The target is gonadal protein gdl, possibly just one domain of it.

Target sequence: MYIFPKKMDNPSTSSATSPTPQDLQRKLYFLVEQLQQMAGELPAQYQMRLPYELLSGLANSLLNDTIFEIVKGLMEIQHVTEKHLFQQRLQLVNQQKIESEEALSSATKDDELSAMKTSLEKKHKEELKEMDMNIILQLDQKVADQQGILEKAGVPGFYVTNNPLEIQVQMRLCDFIIRLSKMDVPS

Starting minibinder sequence: EEELDEDELEELFKEFLEDLRKTYKELKKENKPKSLKKDVDDEDDEEDEDELDELRFEAWAERFRVILQ

Here is the predicted structure of the unmutated complex.
């Protein structure tokens, strides 16, 4: 009985660079089934916005591996952005602590100490509010940018919107795509 | 001061999330169209949007919490 090294050199094992129509159809059925299952896990208000036509269109677009890479990249940029914004917030809080310690160590009178505390507290509260407003604006802009990129890529279900429910549906779709990217997809 | 222990960092994180939540609600109220539908009975729509905004904020909070790790 001869050994057949069919695993490495055989183009019939989906390791080929050009998948057959049967490979794509098998992949499509798997993706549709998984998307339907994930959508079924959501509350009814989300399920009403995730009809079969949307999920099957999305699955078809995901036959293109480029979409998976786009979503992965967008989610990585989102995570890095959120980390950066929080680190900036921590830096501001730390600077406010240092400023307070320096001001308090230089005070020699009770009246002077109380006035400095009140002034610093007001200043710090305004600084934090302004920073948090900028954080929210940057996060909202990042969501809009992601929506535009996915819309241009032709991914069903994505478009620029400010509607909170539509945004949440799109975030769930991104989560579905990421979860699919981690699965072993048959071909 | 890079010596914040885990308890202090968690407390700052909770304060950050609460401040962010308050600011987010203020910004959403400013962007809300008021006179277009010209309806006095807008409780259903407004309550749904507020609930969805809270879900969006909780998703942010979970992602920010992971970043602390």
């Amino acid at each position: 009985m001869y050994i057949f090294p069919k695993k490495m050199d055989n183009p019939s094992t989906s390791s080929a660079t050009s998948p057959t129509p049967q490979d794509l159809q098998r992949k499509l059925y798997f993706l549709v089934e998984q998307l339907q299952q994930m959508a079924g896990e959501l509350p009814a208000q989300y399920q009403m916005r995730l009809p079969y036509e949307l999920l099957s269109g999305l699955a078809n677009s995901l036959l293109n591996d480029t979409i998976f890479e786009i979503v992965k990249g967008l989610m990585e940029i989102q995570h890095v952005t959120e980390k950066h914004l929080f680190q900036q917030r921590l830096q501001l809080v730390n600077q406010q602590k240092i400023e307070s310690e320096e001001a308090l160590s230089s005070a020699t009178k009770d009246d002077e100490l109380s006035a400095m505390k009140t002034s610093l507290e007001k200043k710090h509260k305004e600084e934090l509010k302004e920073m948090d407003m900028n954080i929210i604006l940057q996060l909202d802009q990042k969501v809009a940018d992601q929506q535009g990129i996915l819309e241009k890529a032709g991914v069903p279900g994505f478009y620029v919107t400010n509607n909170p429910l539509e945004i949440q549906v799109q975030m769930r779709l991104c989560d579905f795509i990421i979860r699919l990217s981690k699965m072993d997809v048959p071909s | 001061e890079e010596e914040l222990d885990e308890d202090e960092l968690e407390e700052l994180f909770k304060e950050f999330l609460e401040d962010l939540r308050k600011t987010y609600k203020e910004l959403k109220k400013e962007n809300k169209p008021k006179s277009l539908k010209k309806d006095v009975d807008d409780e259903d729509d407004e309550e749904d949007e507020d609930e969805l905004d809270e879900l969006r904020f909780e998703a942010w909070a979970e992602r920010f919490r992971v970043i602390l790790q």

All structures here, and all verdicts on whether a mutation strengthens, weakens or maintains binding, come from computation rather than measurement.

## Variant 1: Phe64Arg

Phe64, on the binder's second helix, rests against the target's Glu82, Phe86 and Leu139. Replacing it with arginine gives a predicted loss, and the starting design remains the running best. The variant cannot be placed reliably on the target. Although arginine could pair with Glu82, the neighboring phenylalanine and leucine probably make this a poor place for a charge.

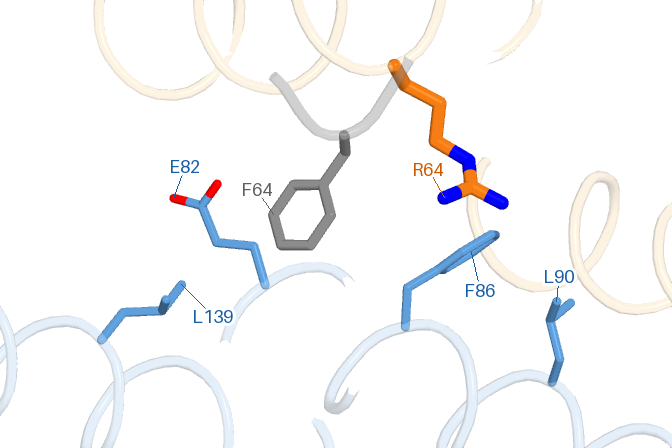
Phe64Arg laid onto the earlier pose, with the old side chain gray, the new one orange, and target Glu82, Phe86, Leu90 and Leu139 blue. In every panel, a dashed line is a polar contact in that particular model; only those that persist from model to model count as bonds in the text.

## Variant 2: Asp19Tyr and Arg63Ser

The binder's Asp19, on the first helix, forms a salt bridge with target Arg89 while sitting near the like-charged Asp132. On the second helix, Arg63 bridges to target Glu82. Changing both brings a predicted loss. No dependable pose emerges; neither tyrosine nor serine can maintain a salt bridge, so either mutation could be responsible.

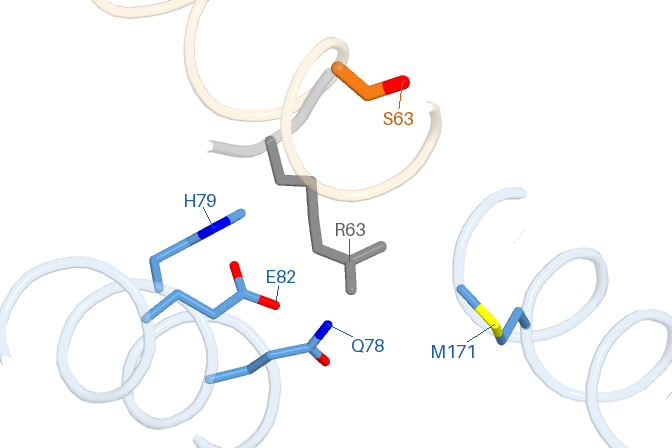
Arg63Ser laid onto the earlier pose, near target Gln78, His79, Glu82 and Met171.

## Variant 3: Leu20Tyr and Arg63Lys

Binder Leu20 nestles against the target's Asp132, Ile135 and Ile136, and Arg63 pairs with target Glu82. This time the predicted loss is large, and the binding geometry is uncertain. Tyrosine may be too bulky for the leucine's place, or lysine may keep arginine's charge without reproducing its reach and hydrogen bonds.

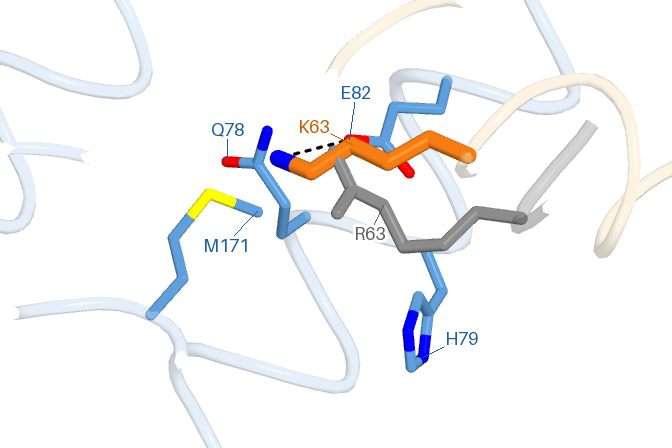
Arg63Lys beside target Gln78, His79, Glu82 and Met171.

## Variant 4: Tyr24Leu and Phe64Ala

The binder's Tyr24 leans on target Ile136, while Phe64 covers target Glu82, Phe86 and Leu139. Removing both rings produces a large predicted loss. With no trustworthy pose, we can only infer that smaller side chains leave hydrophobic surface uncovered, without knowing which removal matters more.

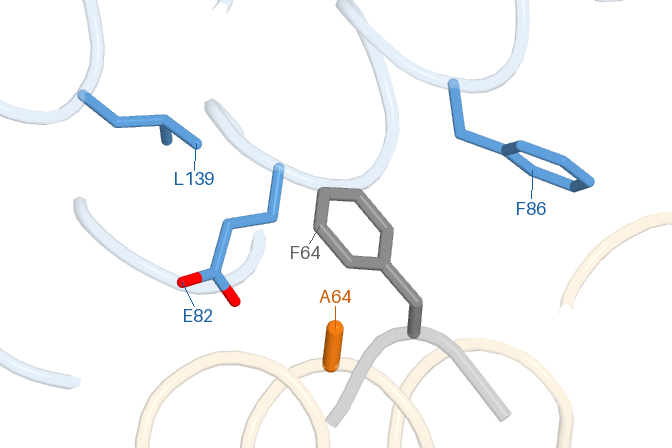
Phe64Ala with target Glu82, Phe86 and Leu139.

## Variant 5: Leu9Phe and Asp53Glu

Leu9, early in the binder's first helix, contacts target Leu90; Asp53, on the second, only grazes target Pro164. The pair of mutations registers as a predicted loss. Both side chains grow, so crowding is conceivable, but the pose is too uncertain to show it.

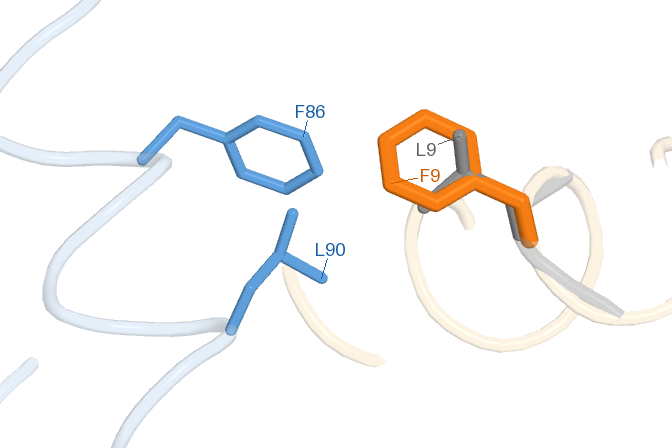
Leu9Phe laid onto the earlier pose, beside target Phe86 and Leu90.

## Variant 6: Leu55Ile

On the binder's second helix, Leu55 makes glancing contact with target Tyr46 and Gln168. Isoleucine yields a predicted gain, and this variant becomes the running best. Ile55 settles against Tyr46. The two isomers are similarly hydrophobic, so the benefit probably comes from shape: isoleucine branches closer to the backbone and has fewer ways to arrange itself.

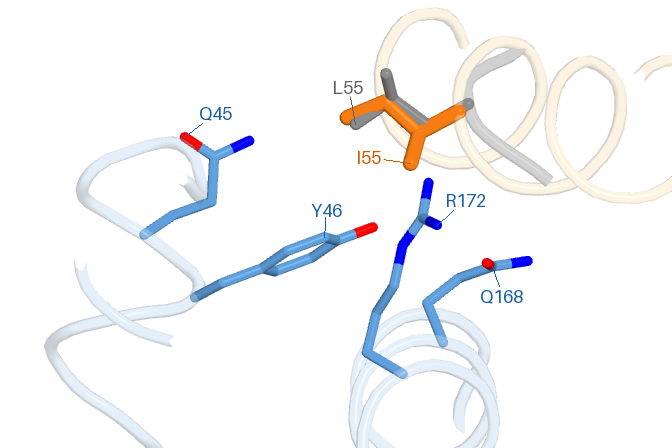
Leu55Ile among target Gln45, Tyr46, Gln168 and Arg172.

## Variant 7: Ile55Leu and Arg63Asn

In the running best, binder Ile55 contacts target Tyr46, and Arg63 lies along target Gln78 and Glu82, forming a salt bridge with the latter. A large predicted loss follows these two mutations.

The restored Leu55 also reaches Tyr46, so that contact alone cannot explain isoleucine's advantage. Asn63 touches Glu82 without a charge pair, and binder Thr23 slips off target Ile136. Undoing the previous gain presumably costs something, and the missing bridge may add to it.

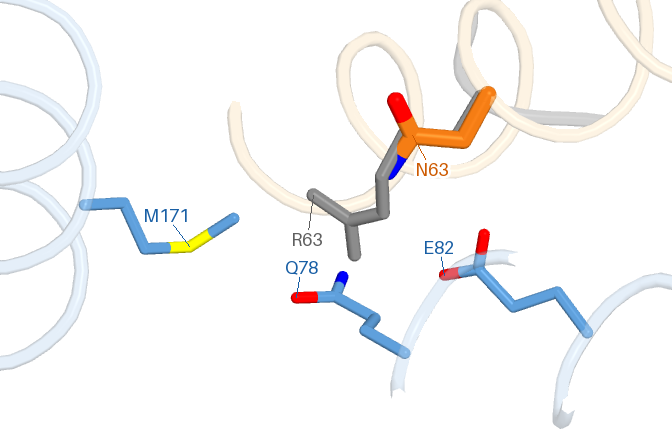
Arg63Asn near target Gln78, Glu82 and Met171.

## Variant 8: Leu20Ser and Ile67Trp

Binder Leu20 sits against target Asp132, Ile135 and Ile136. Ile67, near the end of the second helix, meets target His79, Glu82 and Lys83. The result is a large predicted loss.

The binder shifts: Ser20 merely brushes Ile136, and Trp67 lies against target Met75 and Gln78. Some contacts form elsewhere, but binder Arg56 loses its bridge to target Asp140. Shrinking one hydrophobic contact while enlarging another may unseat the helices.

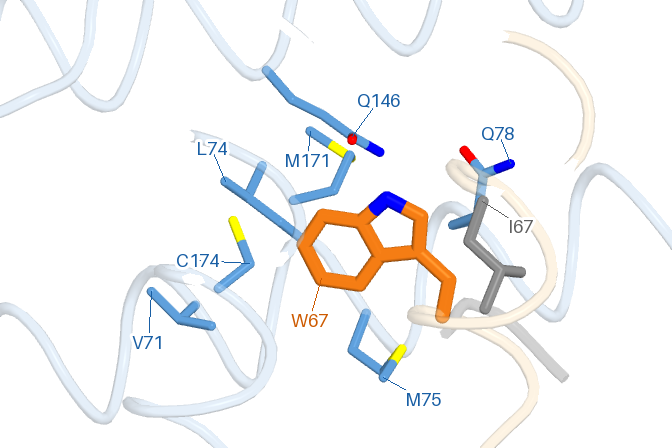
Ile67Trp with the old binder laid onto the new pose, near target Leu74, Met75, Gln78 and Met171.

## Variant 9: Glu26Gln and Arg63Gln

Both binder residues form salt bridges, Glu26 with target Lys129 and Arg63 with target Glu82. Neutralizing them together leads to a large predicted loss. Gln26 hardly reaches Lys129, while Gln63 hydrogen-bonds to target Gln78 and contacts Glu82 and Met171. These neutral interactions apparently cannot replace the charge pairs, whose separate worth remains unknown.

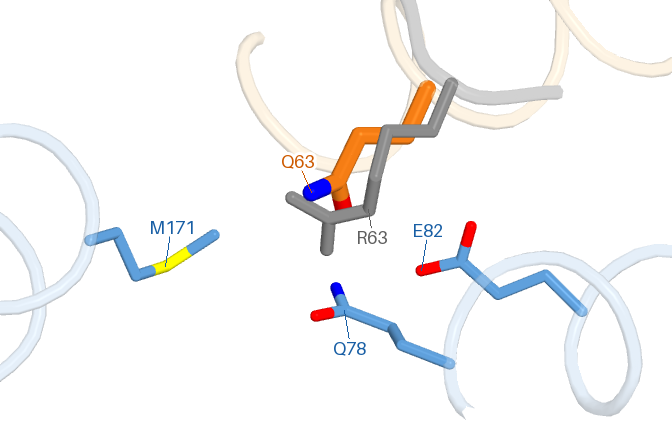
Arg63Gln with target Gln78, Glu82 and Met171.

## Variant 10: Glu2His and Leu27Met

Glu2, in the binder's opening loop, skims target Asn94; Leu27, on the first helix, contacts target Met133 and Ile136. Together the mutations earn a predicted gain, and both join the running best.

His2 has no stable partner, whereas Met27 keeps leucine's contacts and extends to target Leu137. Binder Arg56 also meets target Pro164, though Lys28 loses a bridge to target Asp140. Methionine's longer hydrophobic reach is a plausible explanation, but neither mutation is tested alone.

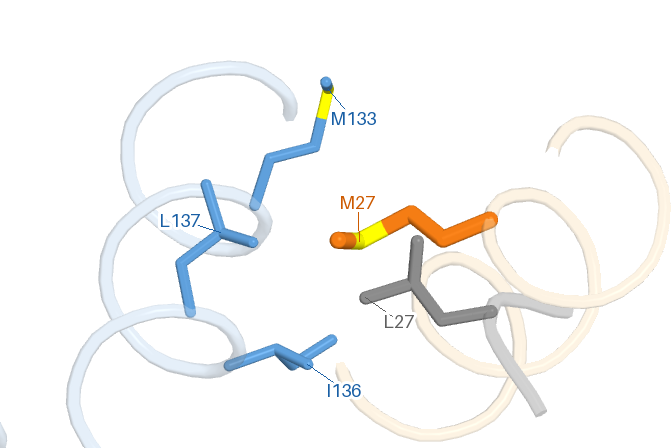
Leu27Met against target Met133, Ile136 and Leu137.

## Variant 11: Trp60His

Trp60, on the binder's second helix, spans target Ile136 and Leu139. With histidine there, the calculation returns a predicted loss.

His60 keeps Leu139 and hydrogen-bonds to target Asp140, but no longer covers Ile136. Despite new contacts from binder Lys28 and Ile55, Arg63 lies less closely against target Glu82 and Phe64 leaves target Phe86. The large indole ring probably both buries hydrophobic surface and supports its neighbors.

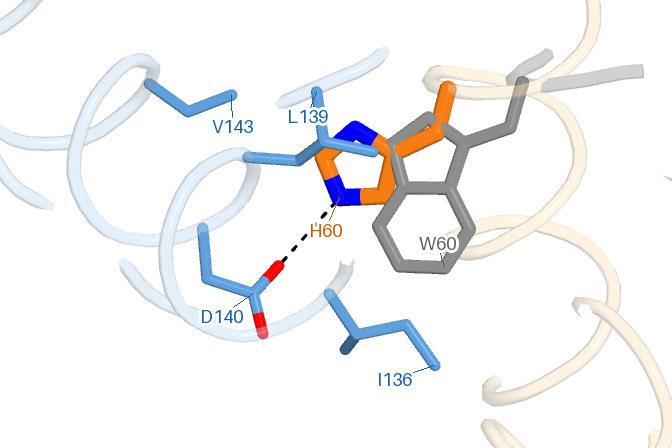
Trp60His beside target Ile136, Leu139, Asp140 and Val143.

## Variant 12: Ile55Met

In the current model, binder Ile55 only lightly touches target Tyr46, Pro164 and Gln168. Methionine incurs a large predicted loss. Met55 does lie against Tyr46, while binder Arg56 loses target Pro164. These small changes hardly explain so large an effect, although a preference for a compact, β-branched side chain would fit all three residues tried here.

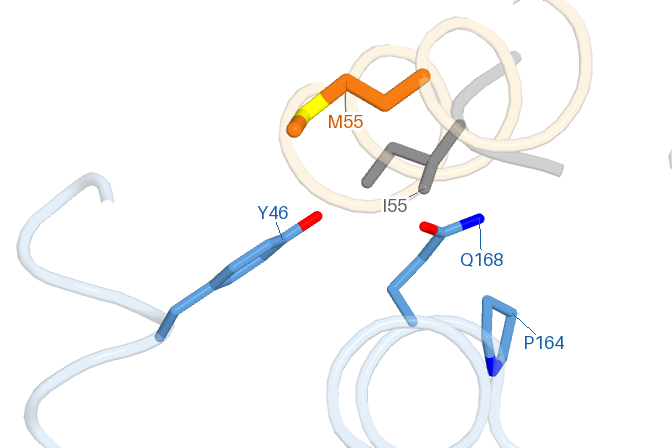
Ile55Met near target Tyr46, Pro164 and Gln168.

## Variant 13: Phe64Leu

Binder Phe64, in contact with target Glu82, Phe86 and Leu139, now becomes leucine. The predicted loss is large. Leu64 retains only Glu82, and the neighboring binder Arg63 fits less snugly against that same glutamate. Hydrophobicity alone seems insufficient: taken with the arginine and alanine variants, this suggests that a broad aromatic ring is needed to span Phe86 and Leu139.

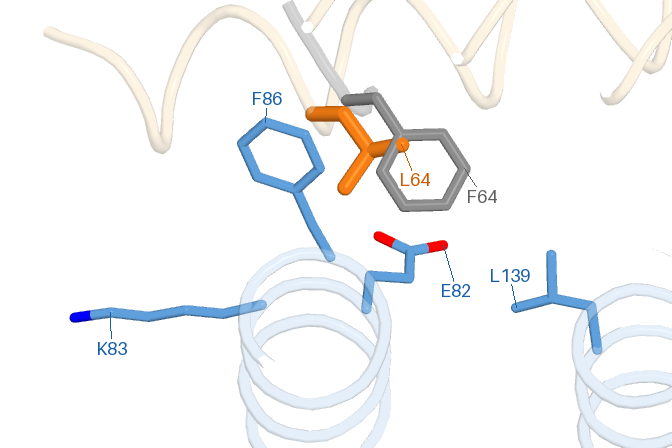
Phe64Leu with target Glu82, Lys83, Phe86 and Leu139.

## Variant 14: Phe16Tyr and Arg56Trp

Phe16, on the binder's first helix, lies among target Phe86, Arg89 and Ile135. Arg56 bridges to target Asp140 and touches Pro164 and Ile167. This combination suffers a large predicted loss.

Tyr16 keeps the same partners, but Trp56 turns to target Gln168 and Met171, and binder Arg63 loosens against target Gln78 and Glu82. Losing the Asp140 bridge is a likely contributor, though a cost from partly burying tyrosine's hydroxyl cannot be excluded.

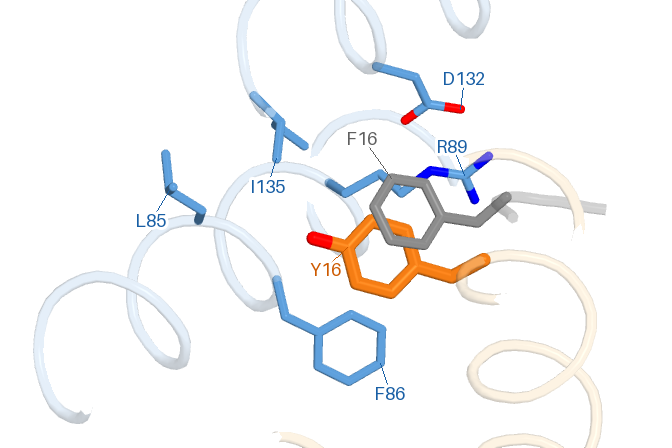
Phe16Tyr among target Leu85, Phe86, Arg89, Asp132 and Ile135.

## Variant 15: Thr23Glu

Thr23, on the binder's first helix, touches target Asp132, Met133 and Ile136. Glutamate leaves predicted binding essentially unchanged, so the running best keeps threonine. Glu23 preserves those contacts and adds a salt bridge to target Lys129. The cost of shedding water and approaching the negative Asp132 may cancel the benefit; an extra bridge need not improve a design.

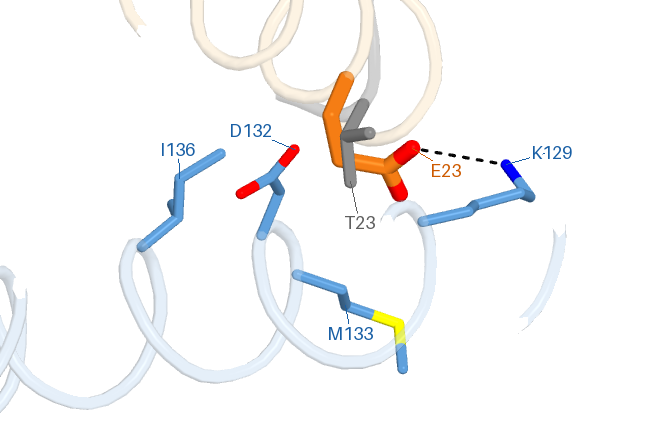
Thr23Glu near target Lys129, Asp132, Met133 and Ile136.

## Variant 16: Ala59Gly and Ile67Val

On the binder's second helix, Ala59 just brushes target Gln168, and Ile67 contacts target Glu82 and Lys83. Trimming both delivers a predicted gain and a new running best.

Gly59 remains marginal to the interface, while Val67 keeps its partners and adds target Phe86. Binder Ile55 also comes against target Leu165. Smaller side chains may let the helix sit closer, but the credit cannot be divided between them.

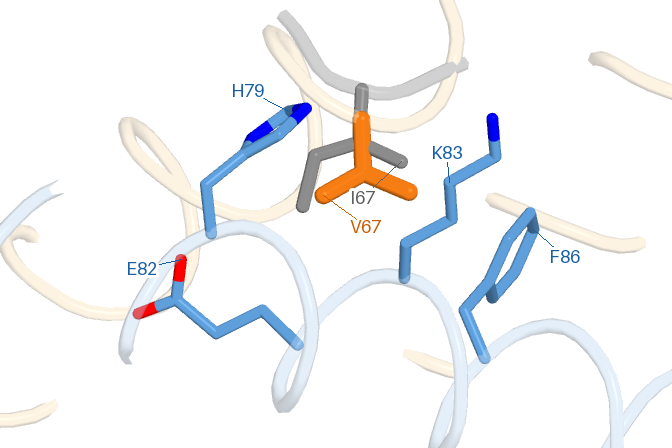
Ile67Val against target His79, Glu82, Lys83 and Phe86.

## Variant 17: Leu52Met and Trp60His

Binder Leu52 rests on target Pro164, and Trp60 covers target Ile136 and Leu139. Mutating both ends in a large predicted loss.

Met52 adds target Leu165, and His60 again trades Ile136 for a hydrogen bond to target Asp140. Binder Arg56 loses its bridge to Asp140, and Phe64 leaves target Phe86. The pattern resembles that of Trp60His alone, which implicates histidine, although Met52 may contribute.

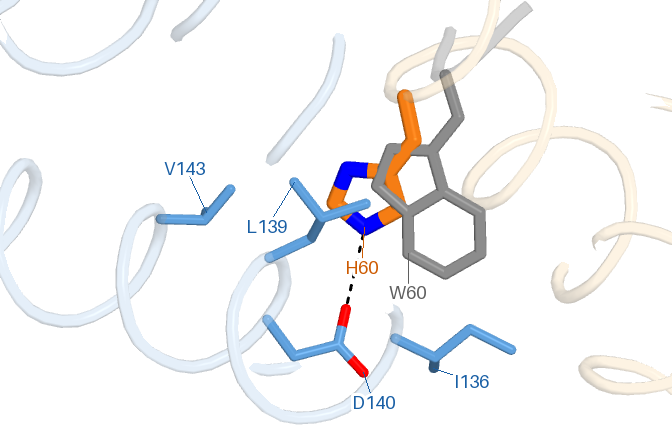
Trp60His with target Ile136, Leu139, Asp140 and Val143.

## Variant 18: Phe16Trp and Trp60His

The binder's Phe16 contacts target Phe86, Arg89 and Ile135, while Trp60 lies over target Ile136 and Leu139. Here too there is a large predicted loss.

Trp16 keeps its partners and hydrogen-bonds to target Asp132, but His60 holds only Leu139. Binder Leu9 leaves target Leu90, and Val67 leaves target Phe86. The bigger ring at position 16 may push its neighbors away, compounding the likely cost of histidine.

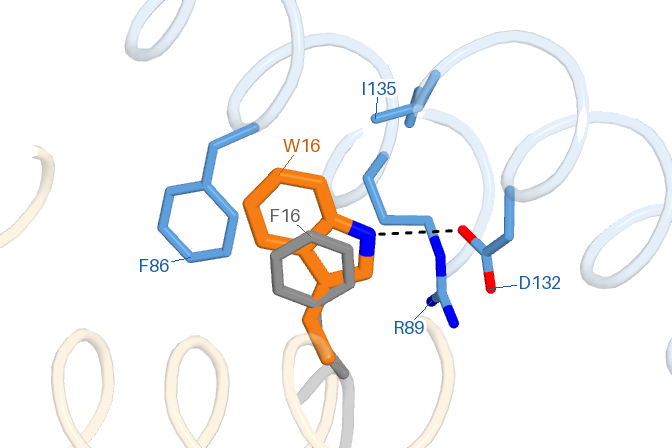
Phe16Trp among target Phe86, Arg89, Asp132 and Ile135.

## The final design

The overall best is variant 16, carrying Glu2His, Leu27Met, Leu55Ile, Ala59Gly and Ile67Val. It shows a large predicted gain over the start and a confidently modelled interface.

Final sequence: EHELDEDELEELFKEFLEDLRKTYKEMKKENKPKSLKKDVDDEDDEEDEDELDEIRFEGWAERFRVVLQ

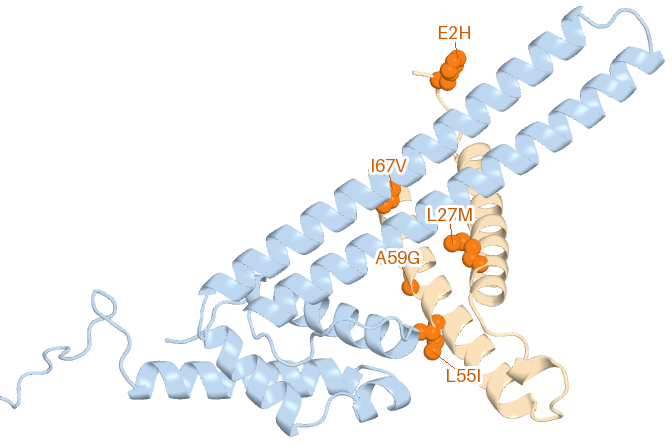
The final complex, with the target pale blue, the binder pale orange and side chains that differ from the start as orange spheres.

## What this target wants

The predictions favor two helices covering the target's hydrophobic surface around Phe86, Ile135, Ile136 and Leu139. The clearest preferences are for the binder's large aromatics, Phe64 and Trp60. Phe16 and Leu20 also look worth keeping, though they change only in paired mutations. Binder Leu9, Phe13 and Leu68 help surround target Phe86, and Tyr24 helps cover Ile136.

Around this core, the predictions favor complementary charges: binder Asp19 with target Arg89, Glu26 with Lys129, Arg56 with Asp140, and Arg63 with Glu82. Every variant replacing one of these binder residues shows a predicted loss, although each carries a second mutation. Binder Glu62 also pairs with target Arg172 in the final model.

At the edges, modest changes in shape fare best: β-branched Ile55 near target Pro164 and Leu165 and, less certainly, flexible Met27 and small Val67. The predictions argue against shrinking or charging the central aromatics, forcing larger rings into occupied spaces, and giving up hydrophobic coverage for an extra hydrogen bond.